Interviewer: The target is a copper amine oxidase N-terminal domain-containing protein from Paenibacillus, possibly just one domain of it: MNGNKLSVSSEPLIYQNTNLVPLREIAEGLGATLNYDNNSGTIGVTKGNSKMTLTIGSKIVFYNGSSETVSAAPKVIKGVTYVPAQVFARGLGAGIELDSIITL

The starting antibody Fv is: VH: EVQLVESGGGVVQPGGSLRLSCVASGFTFSNFEMNWVRQAPGKGLEWVAFVTIDDGITYYAESVRGRFTISRDDSKNTVFLQMDSLRPEDTAIYYCAKPTYEEVDSRVSPYLAHWGQGTLVTVSS VL: QSALTQPASVSGSPGQSITISCTGTTSDIGDYDYVSWYQQHPGKAPKAIIFDNHLRSSGISNRFSGSKFGNTASLTISGLQAEDEADYYCAADRDGDTWLFGGGTKVTVL

Designer: Every structure and binding effect here is a computed best guess, with nothing measured.

Interviewer: Numbering sequentially along each chain, say what VH threonine 52 to asparagine and VH glutamate 103 to tyrosine do to the interaction.

Designer: They loosen it greatly in the prediction, leaving no reliable pose. Thr52 only grazes target Gly57, but Glu103 forms a salt bridge with target Arg24 and rests on target Tyr36. Losing that charge is the likelier problem.

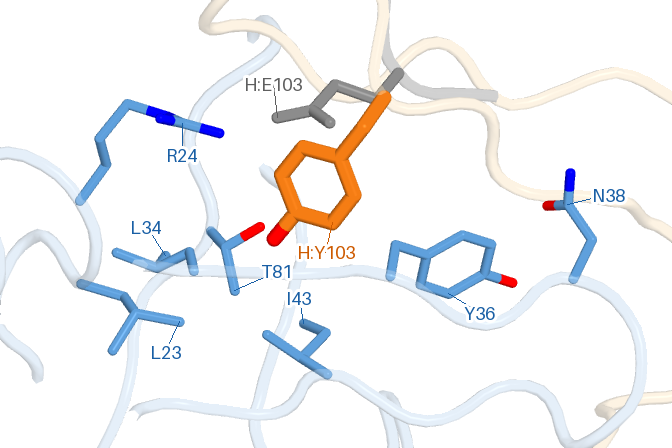
VH glutamate 103 to tyrosine near target Arg24 and Tyr36, with the old side chain gray, the new one orange and target residues blue. Dashes in these pictures mark polar contacts in a single prediction; the text follows the consensus of the predictions, so the two can differ.

Interviewer: Would you keep or drop VH aspartate 105 to glycine with VL tyrosine 34 to phenylalanine?

Designer: Keep them as the new baseline; predicted binding improves. Asp105 has no stable contact, whereas Gly105 brushes target Arg24, and the backbone of VH Ser106 gains a hydrogen bond to that arginine. Glycine's flexibility may let the loop settle. Phe34 skims target Lys78 and Gly79 just as tyrosine does.

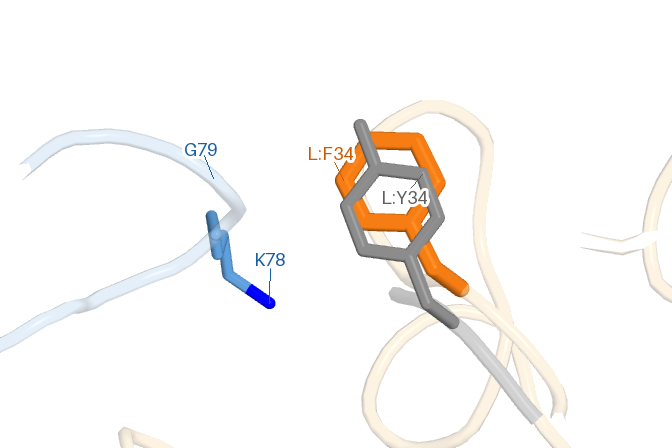
VL tyrosine 34 to phenylalanine beside target Lys78 and Gly79.

Interviewer: Is binding impaired by VH phenylalanine 32 to isoleucine with VH aspartate 54 to glycine?

Designer: Yes, severely, as modelled. Phe32 lies against target Ser40 and Gly41, while isoleucine hardly reaches Asn38 and Gly41. Glycine gives up Asp54's packing on target Ser58 and Lys59 and its hydrogen bond to the Lys59 backbone. New contacts from VH Thr28 and Ile53 apparently cannot compensate.

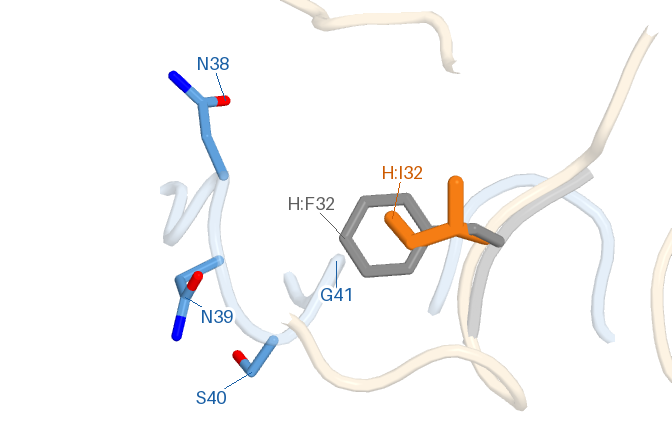
VH phenylalanine 32 to isoleucine beside target Asn38 through Gly41.

Interviewer: What do VH isoleucine 53 to leucine and VH glutamate 102 to aspartate do?

Designer: They loosen the predicted interaction. Leucine still sits against target Gly57 and Ser58, but the backbone hydrogen bond with Gly57 goes. Aspartate, one carbon shorter, loses Glu102's hydrogen bond to target Asn38. Either could matter.

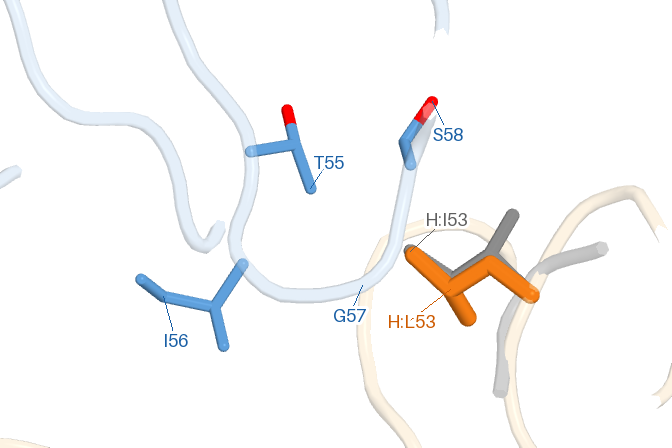
VH isoleucine 53 to leucine near target Gly57 and Ser58.

Interviewer: Keep or drop VH glutamate 103 to valine with VL serine 27 to tyrosine?

Designer: Drop them; predicted binding suffers badly, and no trustworthy pose emerges. Ser27 is only marginally in touch with target Lys78. Valine cannot pair with target Arg24, so suspicion again falls on removing the acid at 103.

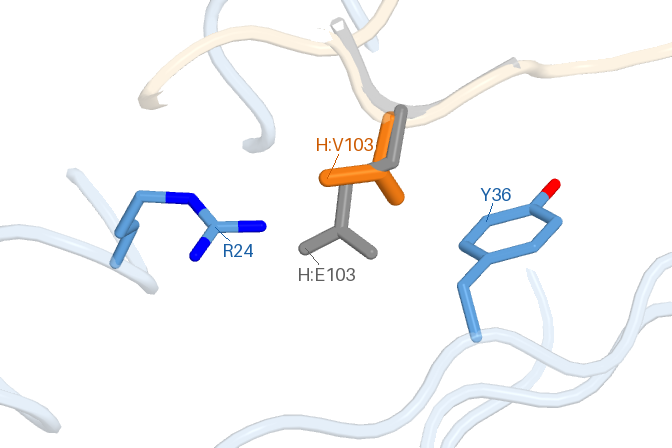
VH glutamate 103 to valine near target Arg24 and Tyr36.

Interviewer: Do VH asparagine 31 to alanine and VL glycine 96 to aspartate impair binding?

Designer: Yes, heavily, in the prediction, and the pose becomes uncertain. Asn31 hydrogen-bonds to the backbone of target Ser40 and leans on Thr55; alanine has no polar group for that bond. Aspartate might also crowd the spot where Gly96 skims hydrophobic target Val76.

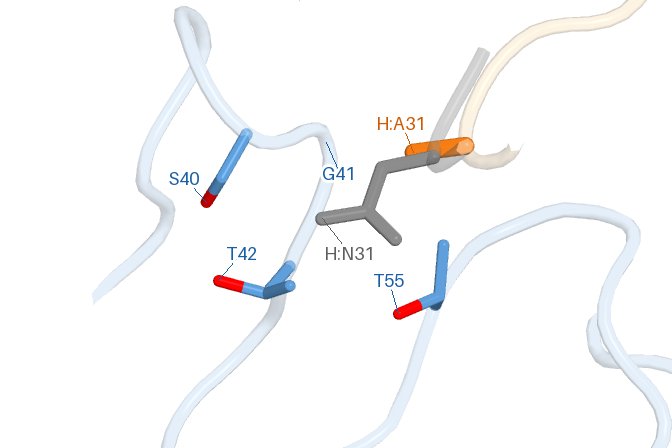
VH asparagine 31 to alanine near target Ser40 and Thr55.

Interviewer: Say what VH phenylalanine 32 to threonine and VH aspartate 54 to tyrosine do.

Designer: They sharply loosen the modelled interaction, with no dependable pose. Threonine probably cannot cover target Ser40 and Gly41 as a flat ring does, and tyrosine replaces a compact acid beside target Lys59 with neutral bulk.

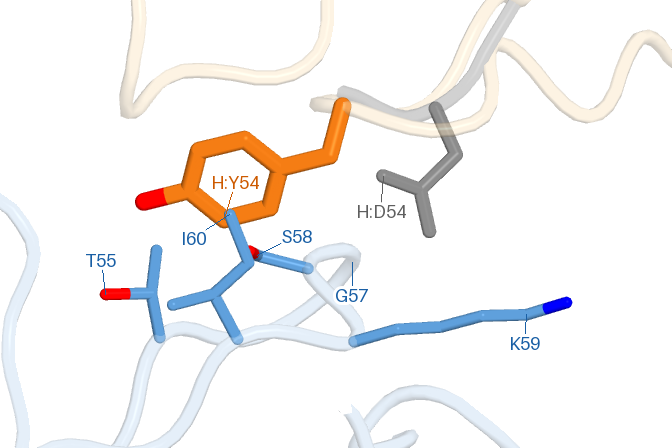
VH aspartate 54 to tyrosine, overlaid on the baseline pose near target Ser58 and Lys59.

Interviewer: Would you keep VH aspartate 54 to glycine with VH tyrosine 101 to lysine?

Designer: Drop them; expected binding falls steeply, and the placement is unreliable. Tyr101 packs against target Ile56 and Val76, a hydrophobic patch that should suit a charged lysine poorly. Asp54's side chain is gone too, so the blame is unresolved.

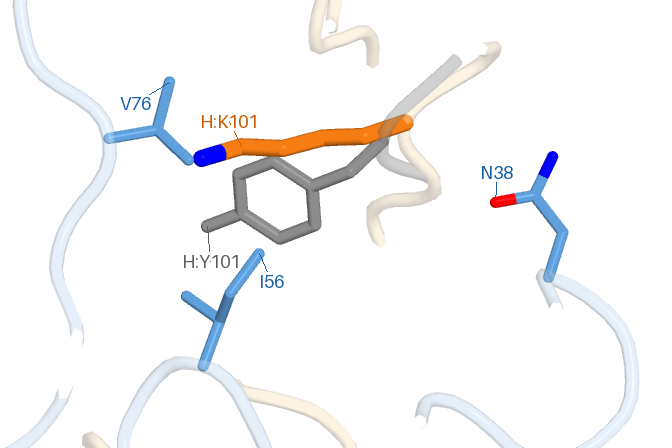
VH tyrosine 101 to lysine, overlaid on the baseline pose near target Ile56 and Val76.

Interviewer: Is binding impaired by VH tyrosine 101 to isoleucine with VL phenylalanine 34 to leucine?

Designer: Yes, greatly, by prediction, with no convincing pose. Both stay hydrophobic but lose their rings. Tyr101's reach toward target Ile56 and Val76 may matter more than Phe34's faint contact with target Lys78 and Gly79.

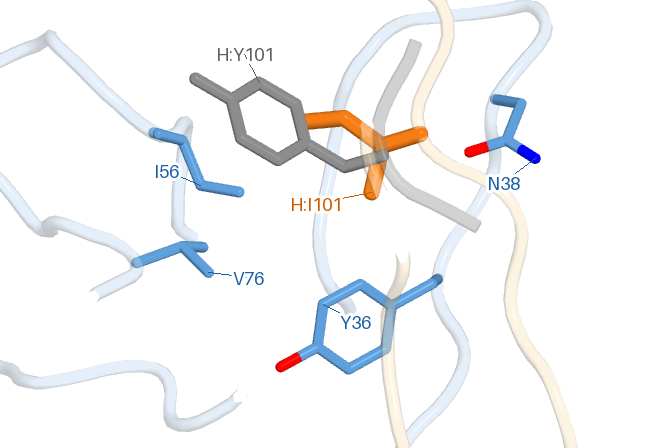
VH tyrosine 101 to isoleucine, overlaid on the baseline pose near target Ile56 and Val76.

Interviewer: What happens with VH aspartate 54 to glutamate and VH tyrosine 59 to tryptophan?

Designer: The predicted interaction loosens drastically, and no pose is secure. Glutamate keeps the charge but may overshoot the backbone of target Lys59. Tryptophan lacks the hydroxyl that VH Tyr59 can offer in its hydrogen bond to target Tyr15.

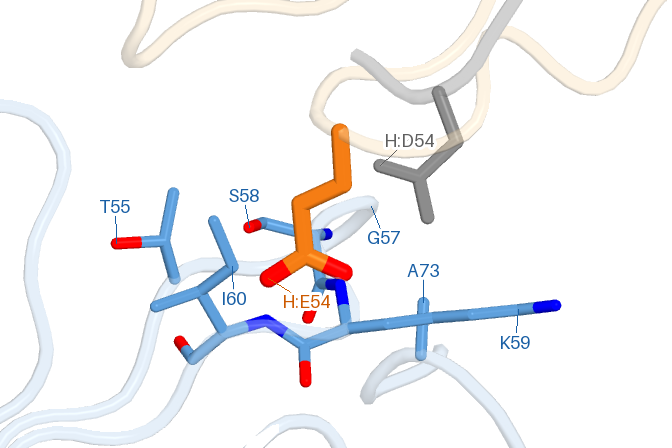
VH aspartate 54 to glutamate, overlaid on the baseline pose near target Ser58 and Lys59.

Interviewer: Keep or drop VH phenylalanine 32 to isoleucine with VH glycine 105 to isoleucine?

Designer: Drop them; computed binding suffers greatly, leaving the pose in doubt. The ring over target Ser40 and Gly41 goes again, and a branched side chain at 105 could stiffen or crowd the loop beside target Arg24.

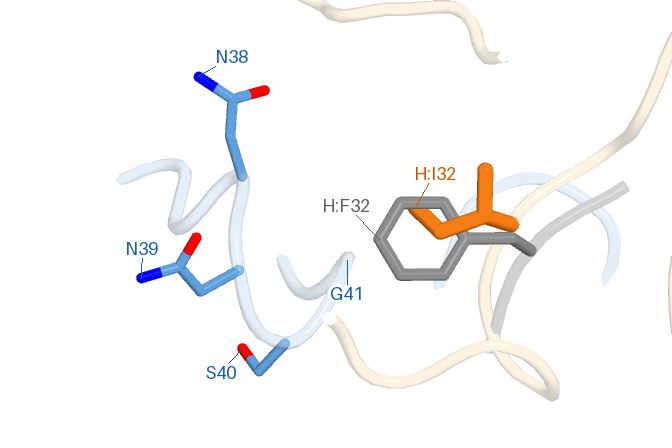
VH phenylalanine 32 to isoleucine near target Asn39, Ser40 and Gly41.

Interviewer: Do VL phenylalanine 34 to tryptophan and VL aspartate 95 to serine impair binding?

Designer: Yes, severely in the prediction, with no credible pose. Asp95 bonds to target Lys75 through its backbone, which serine retains, so the contacts explain little. Tryptophan may be too large, or the charge may be missed near target Lys75 and Lys78.

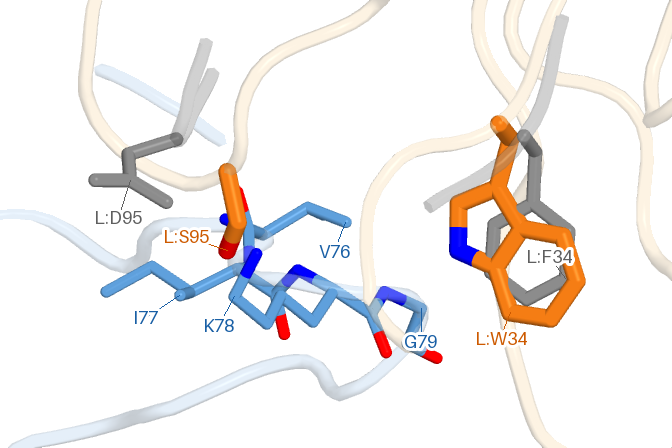
VL aspartate 95 to serine and phenylalanine 34 to tryptophan, overlaid on the baseline pose near target Val76 through Gly79.

Interviewer: Say what VH isoleucine 53 to proline and VH glutamate 103 to aspartate do.

Designer: They tighten the predicted interaction and become the baseline. Asp103 preserves both the salt bridge with target Arg24 and the packing on Tyr36. Proline touches target Gly57 but loses the backbone bond and the Ser58 contact. VH Thr28 and Phe32 gain packing on target Ser40 and Asn39, respectively, while VH Asp54 and Ser106 lose their hydrogen bonds. That mixed exchange doesn't clearly explain the gain; proline may steady its loop.

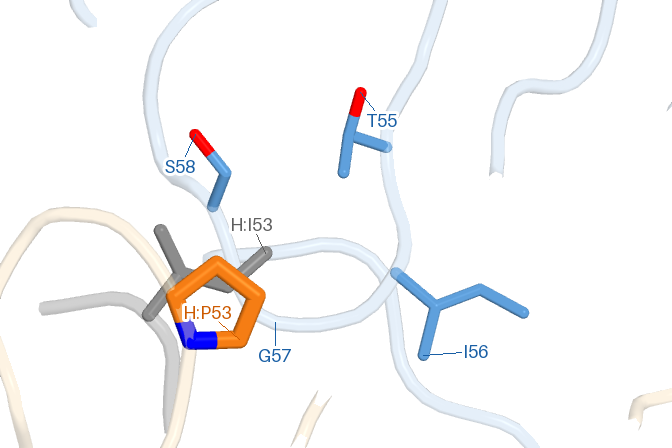
VH isoleucine 53 to proline near target Gly57 and Ser58.

Interviewer: Would you keep VH asparagine 31 to tyrosine with VH aspartate 103 to threonine?

Designer: Drop them; modelled binding is far weaker, without a reliable pose. Threonine cannot form the salt bridge with target Arg24, and tyrosine is probably too bulky to copy Asn31's bond to the target Ser40 backbone.

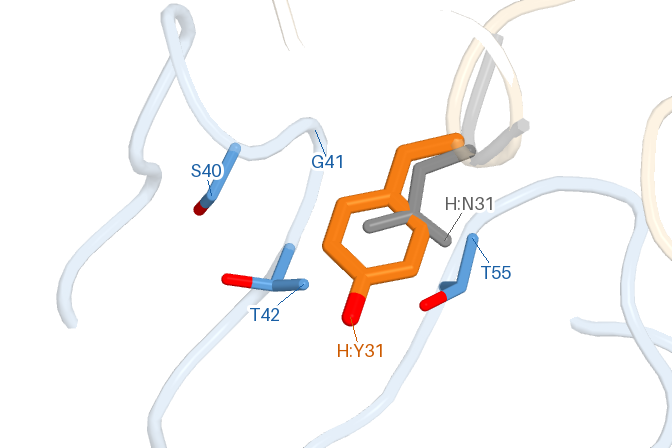
VH asparagine 31 to tyrosine, overlaid on the baseline pose near target Ser40 and Thr55.

Interviewer: Is binding impaired by VH threonine 100 to asparagine with VL tyrosine 32 to aspartate?

Designer: Not at all; predicted binding is enhanced, and both join the baseline. Like their predecessors, Asn100 rests on target Asn38 and Asp32 on target Lys78, where a negative charge plausibly helps. VH Gly26 and Phe27 now engage target Asn39, and VH Lys98 bonds to the Asn38 backbone, though VH Glu102 and VL Asp95 each lose a hydrogen bond.

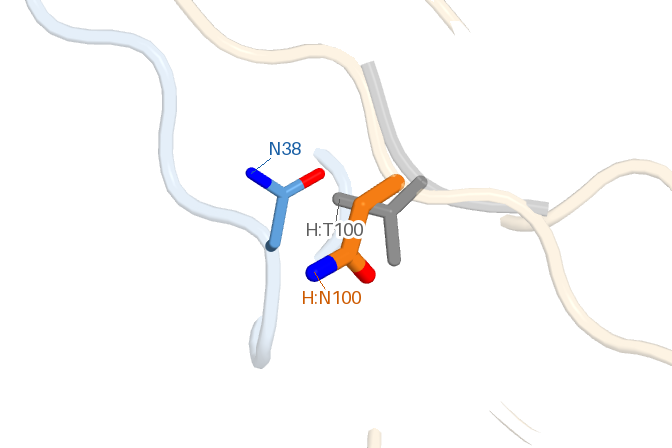
VH threonine 100 to asparagine beside target Asn38.

Interviewer: What do VH asparagine 31 to valine and VH valine 108 to threonine do?

Designer: They loosen the predicted interaction greatly. Val31 keeps the packing on target Gly41 and Thr55 but loses the Ser40 bond. Thr108 holds on to target Val76 and Gly79 and adds a hydrogen bond to Thr81, yet leaves Tyr36. VH Gly26 and Phe27 also release target Asn39. The new bonds apparently don't repay these losses.

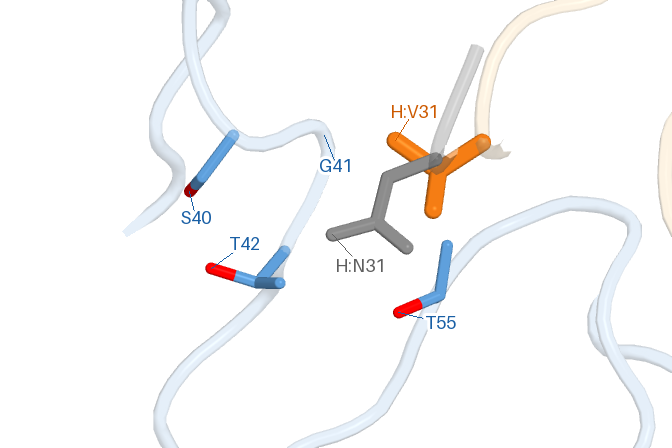
VH asparagine 31 to valine near target Ser40, Gly41 and Thr55.

Interviewer: Keep or drop VH glutamate 102 to aspartate with VL phenylalanine 34 to tyrosine?

Designer: Drop them; predicted binding suffers badly. Asp102 loses a faint contact with target Asn38. Phe34 by now packs on target Lys78 and Gly79, while tyrosine keeps only Gly79. Perhaps more tellingly, VH Asp103 loses its salt bridge with target Arg24, and VH Val108 leaves target Tyr36.

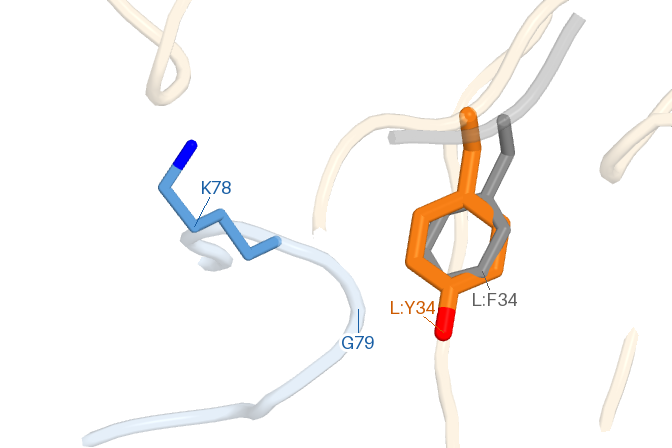
VL phenylalanine 34 to tyrosine beside target Lys78 and Gly79.

Interviewer: Is binding impaired by VH aspartate 54 to tryptophan with VH asparagine 100 to tyrosine?

Designer: Yes, strongly, as computed. Position 54 still meets target Ser58 and Ile60, and 100 still meets target Asn38, so the direct contacts don't explain it. The larger rings may shift the antibody: VH Asp55 gains contact with target Lys59, but VH Gly26 and Phe27 lose target Asn39.

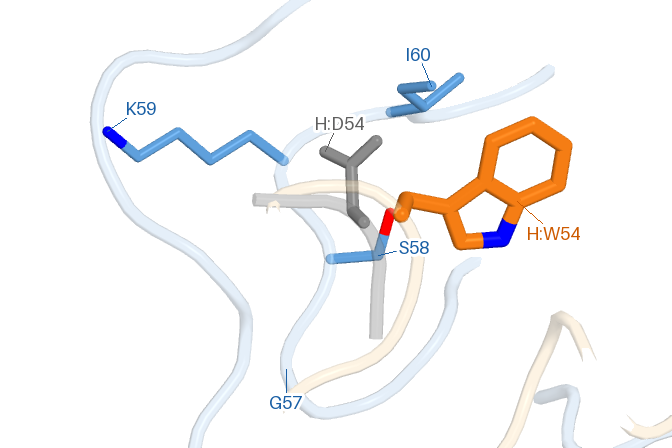
VH aspartate 54 to tryptophan near target Ser58, Lys59 and Ile60.

Interviewer: Which design comes out best overall?

Designer: The baseline from round 15, with a confident modelled interface and far better predicted binding than the start. It carries VH Pro53, Asn100, Asp103 and Gly105, plus VL Asp32 and Phe34: VH: EVQLVESGGGVVQPGGSLRLSCVASGFTFSNFEMNWVRQAPGKGLEWVAFVTPDDGITYYAESVRGRFTISRDDSKNTVFLQMDSLRPEDTAIYYCAKPNYEDVGSRVSPYLAHWGQGTLVTVSS VL: QSALTQPASVSGSPGQSITISCTGTTSDIGDDDFVSWYQQHPGKAPKAIIFDNHLRSSGISNRFSGSKFGNTASLTISGLQAEDEADYYCAADRDGDTWLFGGGTKVTVL

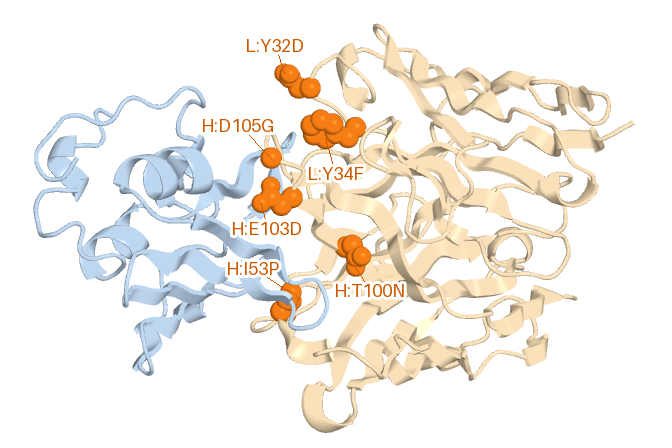
The final complex, with the target pale blue, the binder pale orange and side chains that differ from the start as orange spheres.

Interviewer: So what does this target want from a binder?

Designer: The predictions favor acids facing its basic residues: VH Asp103 at target Arg24, VH Asp55 at target Lys59, VL Asp33 and Asp95 at target Lys78, and VL Asp97 at target Lys75. They favor hydrophobic cover for target Tyr36, Ile56 and Val76 from VH Tyr101 and Val108, and a phenylalanine at VL 34 beside target Gly79. The target stretch from Asn38 to Gly41 suits VH Asn31's amide, VH Phe32's ring and backbone hydrogen bonds, while target Tyr15 pairs with VH Tyr59.

They disfavor neutralizing VH 103, removing the rings at VH 32 or 101, replacing VH Asn31 or Asp54, shortening VH Glu102, and adding bulk at VH 100 or 105. Since every substitution comes paired with another, these preferences are inferences, firmest where several rounds agree.